Redesigning a minibinder against methylmalonyl-CoA epimerase

The binder covers a mixed surface on methylmalonyl-CoA epimerase from Actinomycetota: a patch of phenylalanine and methionine side chains, bordered by strands, short helices and loops rich in charged residues. All structures and binding outcomes described here are computed predictions, not measurements.

Target sequence: MNIRRVNHLGIVVHDLDKAMRSFTDNLGLELDHIERYGDELDIAFLPCGETLVELIKPLTDRGFNAHYLRQQGPGIQHVAFEVDDLEAALEELAARGVEPMGDAPMPGAGGTRIAFLDPKAFGGILVELCEQIS

Starting binder, 77 residues: MTIKEVQEELADEADEVFEELEERLEKAKDEKEREKVEKQIRQVQYAQLMLEKLSKSKDPEEDLKEVRRILKELRSQ

Folding the sequences together gives this model.
């Protein structure tokens, strides 16, 4: 497989406005936009070179990101690597005994296709592979 | 029921299953049971992620069917 770049860091936060201002005021990053996922998540996108800082606010008490936030507090929840061909990458990983978390890719932020890999293969770190859809 | 109402019901159910699995993980007696429960936790986390991203899905009804299947399977174990 060919890893193009680190596409983004997913950072779960309690207060999206406060977190955005922390990164913009202290590091000089600029907000590109905010994307809403129904009533589930708000995600702010702050570019840094070729990598995006994604600030993720869960909007309810339920779900993966809300549970992470309750148990772990705010933090870097996952890292995403960009690949050219998601299915080919998953096939190579399967040959190495690295499993995805589920059976199929799902939609990601910014019009990507994504798959999360079982964190057991990465010492407990949640890794995402993403493919841009052109 | 609407897609949004089904999504909300399944999200609540997935949270309940997840919490039950975490309790089972804490009480696991050996490595075999721990590994089984960990895999079940990954399945429900996958379902939770699908539900969180449902508004961006190409086929939300199919995704909801898959989540329902996952949760049924987990309850039968």
């Amino acid at each position: 497989m060919n890893i193009r770049r680190v596409n983004h860091l997913g950072i779960v936060v309690h207060d999206l406005d406060k977190a955005m201002r922390s990164f913009t005021d202290n590091l000089g990053l600029e907000l590109d936009h905010i994307e809403r996922y129904g009533d589930e998540l708000d995600i702010a996108f702050l570019p840094c070179g070729e990598t995006l800082v994604e600030l993720i606010k869960p909007l309810t008490d339920r779900g993966f990101n809300a549970h992470y936030l309750r148990q772990q507090g705010p933090g870097i929840q996952h890292v995403a690597f960009e690949v050219d061909d998601l299915e080919a990458a998953l096939e190579e990983l399967a040959a190495r005994g690295v499993e995805p978390m589920g059976d199929a890719p799902m939609p990601g932020a910014g019009g990507t296709r994504i798959a999360f890999l079982d964190p057991k293969a990465f010492g407990g770190i949640l890794v995402e592979l993403c493919e841009q859809i052109s | 029921m609407t897609i949004k109402e089904v999504q909300e019901e399944l999200a609540d159910e997935a949270d309940e299953v997840f919490e039950e699995l975490e309790e089972r993980l804490e009480k696991a007696k050996d490595e075999k049971e721990r590994e089984k429960v960990e895999k079940q936790i990954r399945q429900v986390q996958y379902a939770q992620l699908m539900l969180e991203k449902l508004s961006k899905s190409k086929d939300p009804e199919e995704d909801l069917k898959e989540v329902r299947r996952i949760l049924k399977e987990l309850r039968s174990q």

The binder's second helix lies across the target's Phe64, Met101, Met106 and Phe116. Its first helix runs past the target's Asp39, Arg62 and His67, and its third approaches the target's Asp103. Every replacement is made in the binder, and each variant is built on and compared with the current lead, which at first is the starting design.

1. Problem: If we swap in L49M, does the binder's predicted hold on the target change? Solution: Yes, it holds on better. Leu49, in the second helix, rests against the target's Phe64, Met106 and Phe116. Methionine keeps these partners and also reaches Met101, so its longer, flexible side chain probably fills the hydrophobic patch more fully. This variant becomes the current lead.

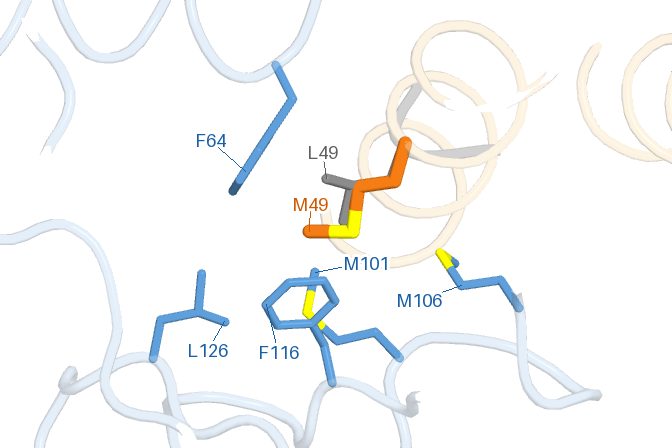
L49M beside the target's Phe64, Met101, Met106 and Phe116, with the old side chain gray, the new one orange and target residues blue. Throughout, dashed lines are the polar contacts of just the one model drawn; a bond that most other predictions lack is treated as absent in the text.

2. Problem: Does R42K/K56W reduce the binder's predicted affinity? Solution: Yes, it reduces it. Both sites lie in the second helix. Lys42 keeps arginine's salt bridge to the target's Asp118 but no longer reaches Pro119. Trp56 gains contact with the target's Gly108 and Ala109 while giving up lysine's salt bridge to the target's Glu35. Either loss could matter, and the lead is unchanged.

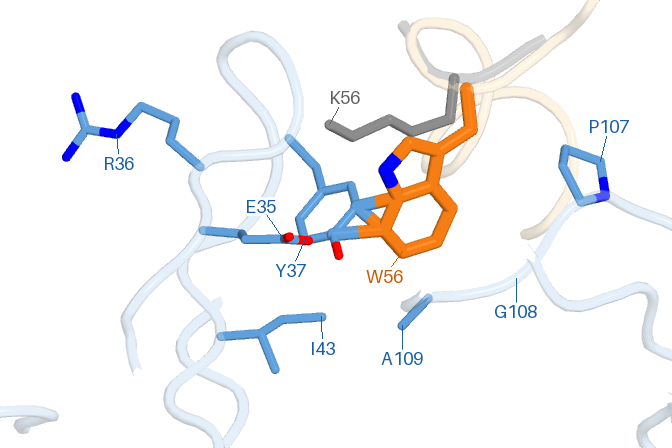
K56W with the target's Glu35, Tyr37, Pro107, Gly108 and Ala109.

3. Problem: Could you say whether E22R/Y46W/E52M tends to improve or spoil predicted binding? Solution: It spoils it badly, and the binder cannot be placed reliably on the target. In the lead, Glu22 of the first helix hydrogen-bonds to the target's Gln71, and Tyr46 of the second covers the target's Met101, Gly102 and Met106. Glu52, further along, hydrogen-bonds to the target's Asn65 and the backbone of Phe64 and Asn65. Methionine is poorly suited to such bonds, though any of these replacements could be responsible. None is kept.

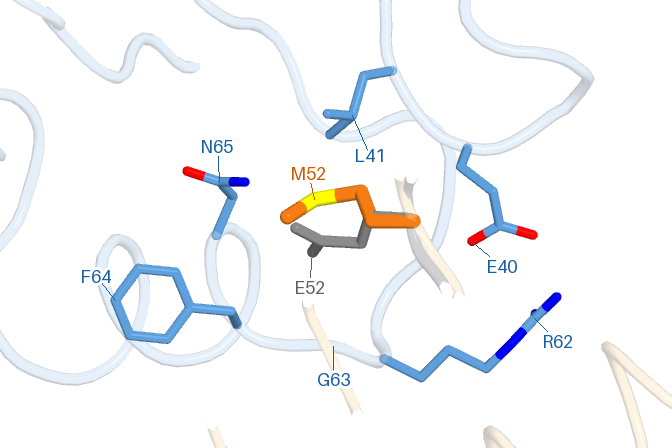
E52M laid onto the earlier design's pose, near the target's Leu41, Phe64 and Asn65.

4. Problem: Can you tell me whether Q7H/K53R improves or worsens predicted binding? Solution: It improves it. In the first helix, Gln7 only grazes the target's Glu40, whereas His7 lies against it and forms a hydrogen bond. In the second, Arg53 keeps lysine's contacts with the target's Tyr37 and Met106 and adds a hydrogen bond to the Pro107 backbone. The binder's Glu8 also gains a salt bridge to the target's Arg62. The credit cannot be divided, and both replacements enter the current lead.

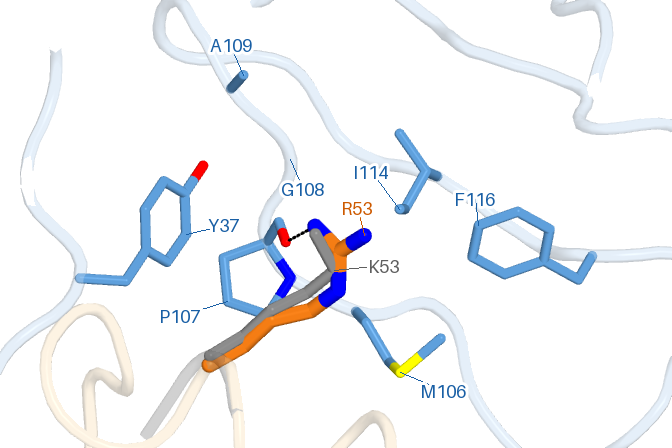
K53R with the target's Tyr37, Met106 and Pro107.

5. Problem: Is the F18Y variant expected to bind less well than the current lead? Solution: No, about as well. Either ring at this first-helix position sits against the target's His67. Tyrosine's hydroxyl adds a hydrogen bond to the target's Gln71, but the binder's Glu22 loses its own bond to that residue. The exchange appears to cancel out, and the lead stays.

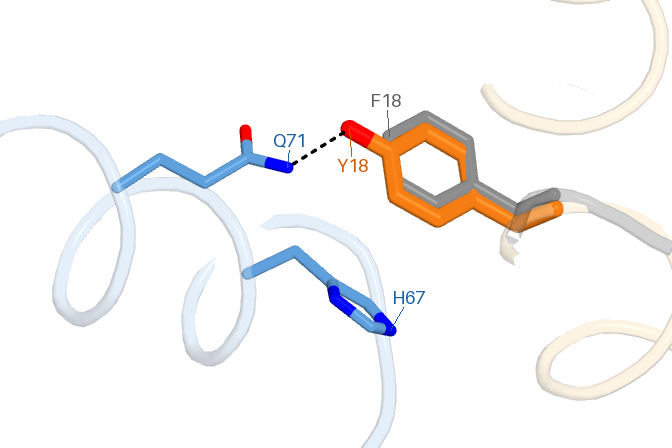
F18Y with the target's His67 and Gln71.

6. Problem: Evaluate E8D/F18Y: is it predicted to be a better, worse or equivalent binder? Solution: Roughly equivalent. Tyr18 again bonds to the target's Gln71. Asp8, also in the first helix, behaves like the glutamate it replaces, pairing with the target's Arg62 while sitting near the like-charged Glu40. Either acid seems to serve here, and neither replacement is carried forward.

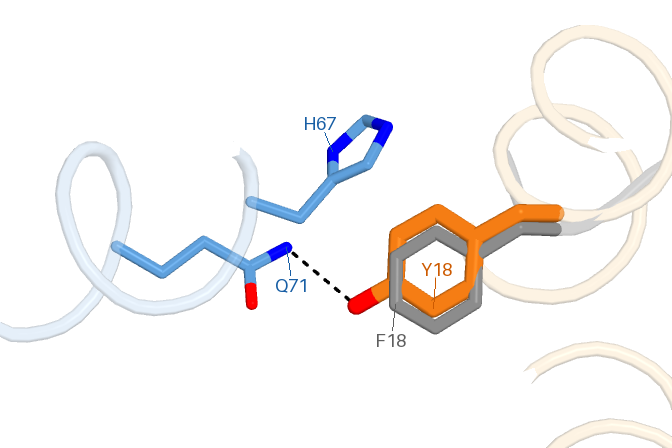
F18Y, in the variant that also carries E8D, beside the target's His67 and Gln71.

7. Problem: If we swap in Q48N/E52R, does the modelled hold on the target differ? Solution: Yes, it weakens sharply, leaving no trustworthy bound arrangement. In the lead's second helix, Gln48 leans on the target's Gly63 and Phe64, which a shorter asparagine may struggle to reach. Arginine at 52 puts a long hydrogen-bond donor where glutamate probably accepts bonds from the target's backbone. The lead stands.

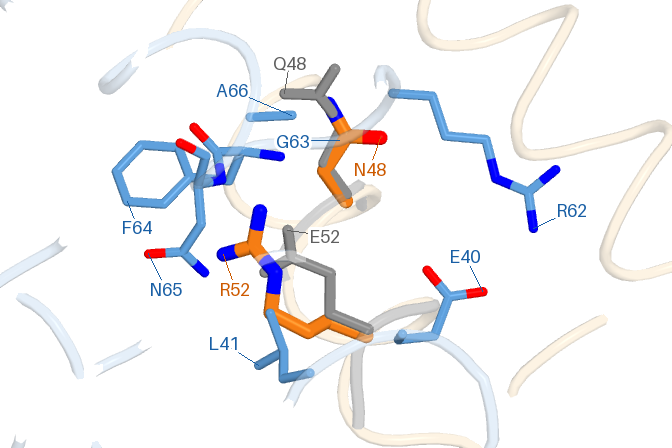
Q48N/E52R laid onto the earlier design's pose, near the target's Gly63, Phe64 and Asn65.

8. Problem: Does R42A/E52K lower the computed affinity? Solution: Yes, greatly, and again the binder's position is uncertain. Alanine cannot reproduce the salt bridge from Arg42 to the target's Asp118, and lysine reverses the charge facing the target's Phe64 and Asn65. Polar links at both ends of the hydrophobic patch are probably lost together. The variant is dropped.

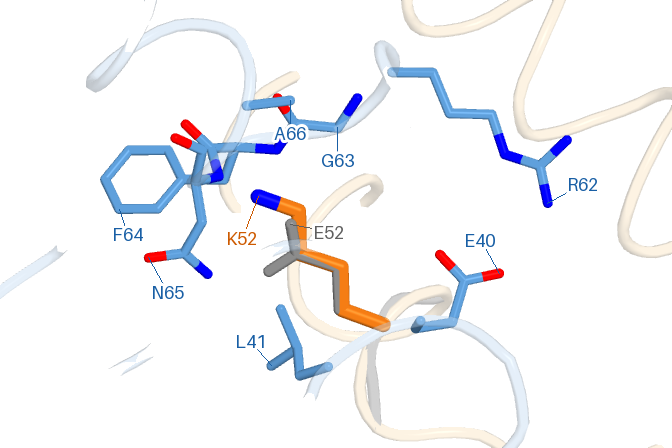
E52K laid onto the earlier design's pose, near the target's Leu41, Phe64 and Asn65.

9. Problem: Please say whether E8Y/Q43D/M49V tends to help or harm predicted binding. Solution: It harms it severely. Tyr8 gains a hydrogen bond to the target's Asp39 but gives up the salt bridge to Arg62, as does the binder's Asp12. In the second helix, Asp43 loses glutamine's faint contact with the target's Met101, and Val49 falls short of Met101 too. Poorer filling of the patch and weaker charge pairing may both contribute. The lead is retained.

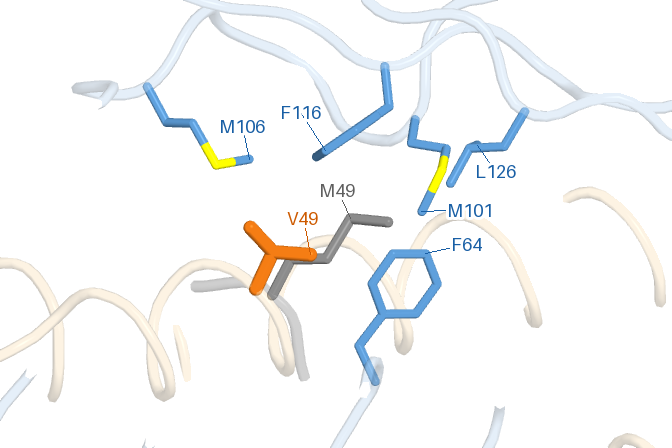
M49V with the target's Phe64, Met101, Met106 and Phe116.

10. Problem: Can you tell me whether D15G/R53H is expected to improve or worsen binding? Solution: It worsens it greatly. Asp15, in the first helix, touches the target's Arg62 and hydrogen-bonds to His67 and the Gly63 backbone. Glycine keeps none of this and may also loosen the helix. His53 still meets the target's Tyr37 and Met106 but lacks arginine's bond to the Pro107 backbone. Neither replacement is adopted.

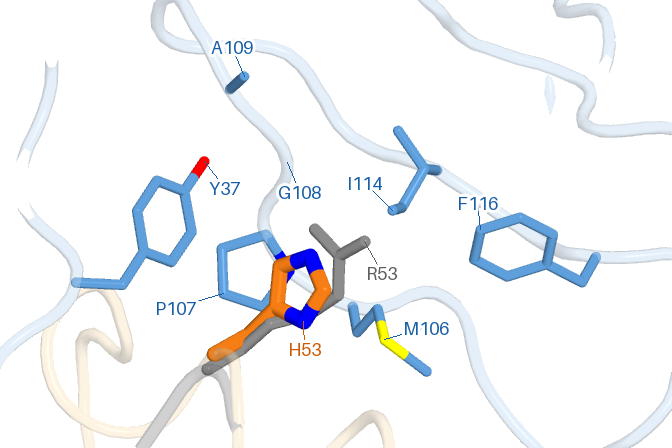
R53H with the target's Tyr37, Met106 and Pro107.

11. Problem: Is F18Y/Y46G/E66R predicted to bind less well than the current lead? Solution: No, it binds better. In the third helix, Glu66 sits near the like-charged target Asp103, whereas Arg66 forms a salt bridge with it and hydrogen-bonds to the Ala104 and Pro105 backbone. Gly46 gives up most of tyrosine's contact with this target loop, while the binder's Met50 now touches Asp103. Tyr18 bonds to the target's Gln71 as before. Since F18Y alone is neutral, the gain probably comes from the charge reversal, the room freed at 46, or both. All three join the current lead.

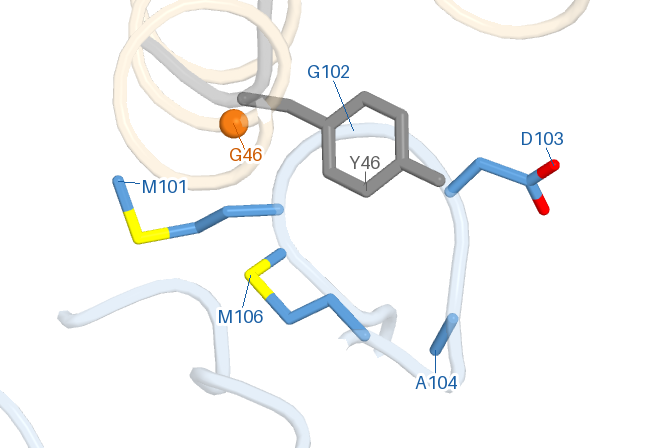
Y46G with the target's Met101, Gly102, Asp103, Ala104 and Met106.

12. Problem: Evaluate M49L/M50P/E52Q: better, worse or equivalent in predicted binding? Solution: Much worse. Leu49 loses methionine's reach to the target's Met101 and Leu126. Pro50 hardly meets the target's Asp103 and Met106, and proline is likely to distort the second helix. Gln52 still bonds to the target's Asn65 but loses the backbone bonds at Phe64 and Asn65. Each is a plausible cause, and the lead remains.

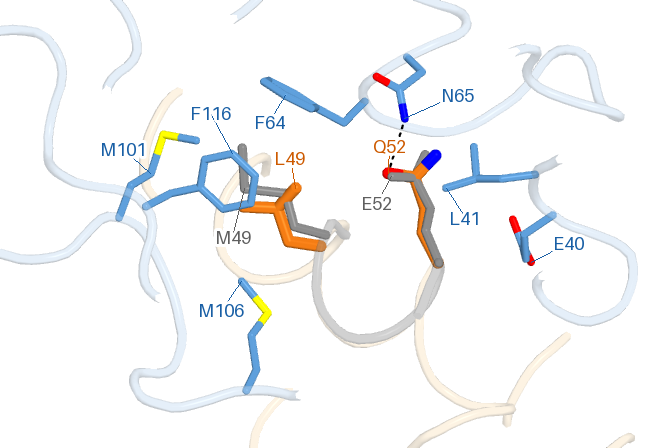
M49L/E52Q with the target's Leu41, Phe64, Asn65, Met101, Met106 and Phe116.

13. Problem: If we swap in Q45N/S55L, is the binder expected to hold on any differently? Solution: Yes, far more weakly. In the second helix, Asn45 keeps glutamine's contacts with the target's Phe64 and Met101. Leu55 lacks serine's hydrogen bond to the target's Gly38 backbone and only skims the surface. The binder's Glu52 also loses its close fit against Phe64, and Arg53 loses contact with the target's Pro107 and Ile114, which suggests the helix sits less well. The variant is set aside.

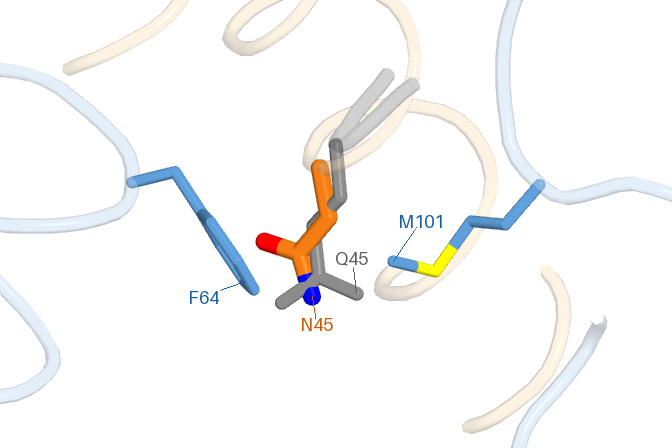
Q45N with the target's Phe64 and Met101.

14. Problem: Does A11D/R42H/Q45M reduce predicted affinity? Solution: Yes, by a wide margin. In the first helix, Ala11 nestles against the target's Arg62, but Asp11 instead brings a negative charge near the target's Glu40. The binder's Glu8 and Asp15 also lose contact with Arg62. His42 trades the salt bridge to the target's Asp118 for a hydrogen bond, while Met45 keeps glutamine's partners. The charge changes are the likelier causes, and the lead is unchanged.

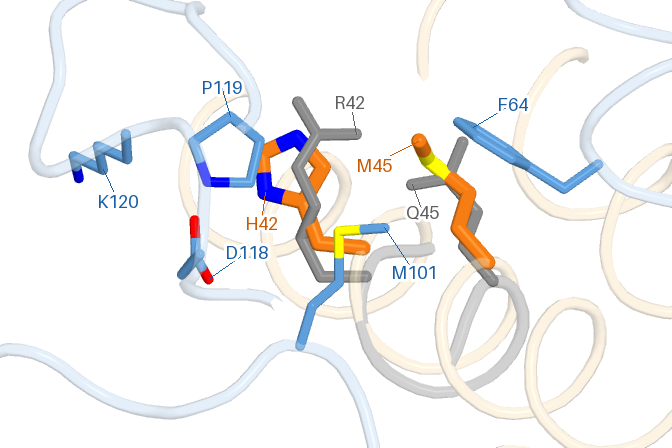
R42H/Q45M with the target's Phe64, Met101, Asp118 and Pro119.

15. Problem: Would you say K56H/S57Y tends to improve or spoil modelled binding? Solution: It tends to spoil it. His56, at the end of the second helix, meets the target's Tyr37 as lysine does. Tyr57, in the following loop, makes fuller contact with the target's Pro107 than serine. However, the binder's Arg53 loses Pro107 and its Met50 loses the target's Asp103, so the new ring may displace useful contacts. Neither replacement is kept.

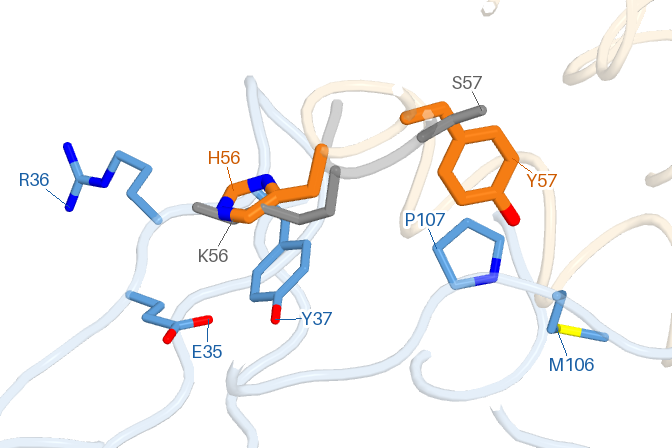
K56H/S57Y with the target's Tyr37 and Pro107.

16. Problem: Can you tell me whether G46F/Q48S/D63A improves or worsens computed binding? Solution: It worsens it. Phe46 fills the space beside the target's Met101, Gly102, Asp103 and Met106, but Ser48 loses glutamine's contact with the target's Gly63. Ala63, in the third helix, drops a marginal contact with the target's Pro107. The binder's Glu8 and Asp15 also lose their links to the target's Arg62 and His67, respectively. The contacts single out no cause, and the lead stays.

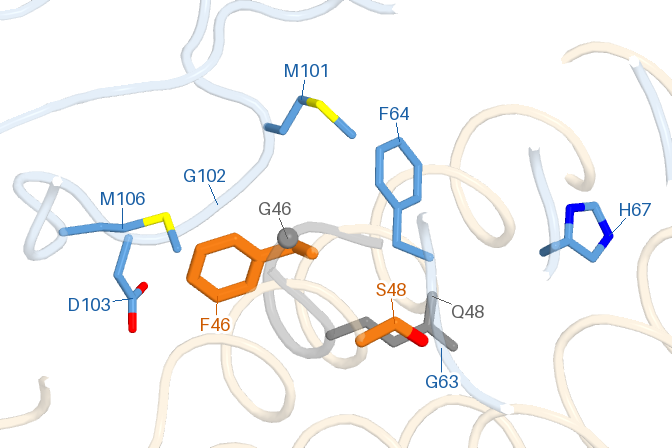
G46F/Q48S with the target's Gly63, Phe64, Met101, Gly102, Asp103 and Met106.

The best design overall is variant 11, which carries Q7H/F18Y/Y46G/L49M/K53R/E66R. It is predicted to bind far better than the starting design, with a confidently modelled interface.

Final binder sequence: MTIKEVHEELADEADEVYEELEERLEKAKDEKEREKVEKQIRQVQGAQMMLERLSKSKDPEEDLKRVRRILKELRSQ

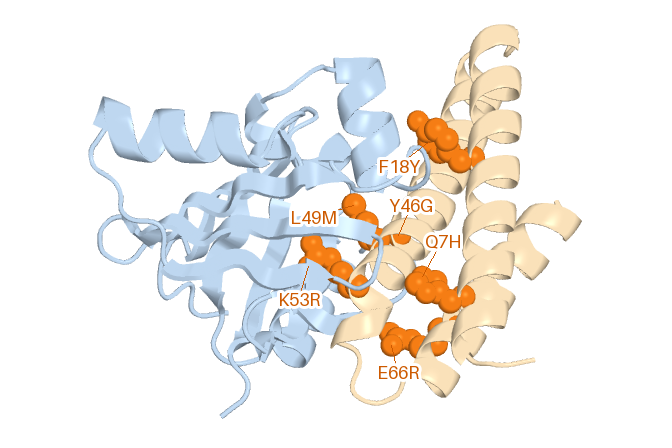
The final complex, with the target pale blue, the binder pale orange and side chains that differ from the start as orange spheres.

The predictions favor a long, flexible hydrophobic side chain at binder position 49, where methionine spans the target's Phe64, Met101, Met106, Phe116 and Leu126. This is the only gain traced to a single replacement. They also favor keeping Glu52 against the backbone of the target's Phe64 and Asn65: every variant that changes it fares far worse, although each carries other replacements too.

Around that center, the favored designs match the target's polar rim. The binder's Arg42 and Arg66 pair with the target's Asp118 and Asp103, and its His7 bonds to Glu40. Acidic residues at 8, 12 and 15 and a small Ala11 surround the target's Arg62. Arg53 lies along the target's Tyr37 and Pro107, Gln45 and Gln48 flank Phe64, and Ser55 bonds to the Gly38 backbone. Position 18 accepts phenylalanine or tyrosine, and position 46 needs no large side chain when Arg66 is present.

On the evidence of combined replacements, the predictions argue against shortening the side chains at 42, 48 and 49, adding an acid at 11, placing glycine at 15 or proline at 50, and adding bulk at 55 to 57.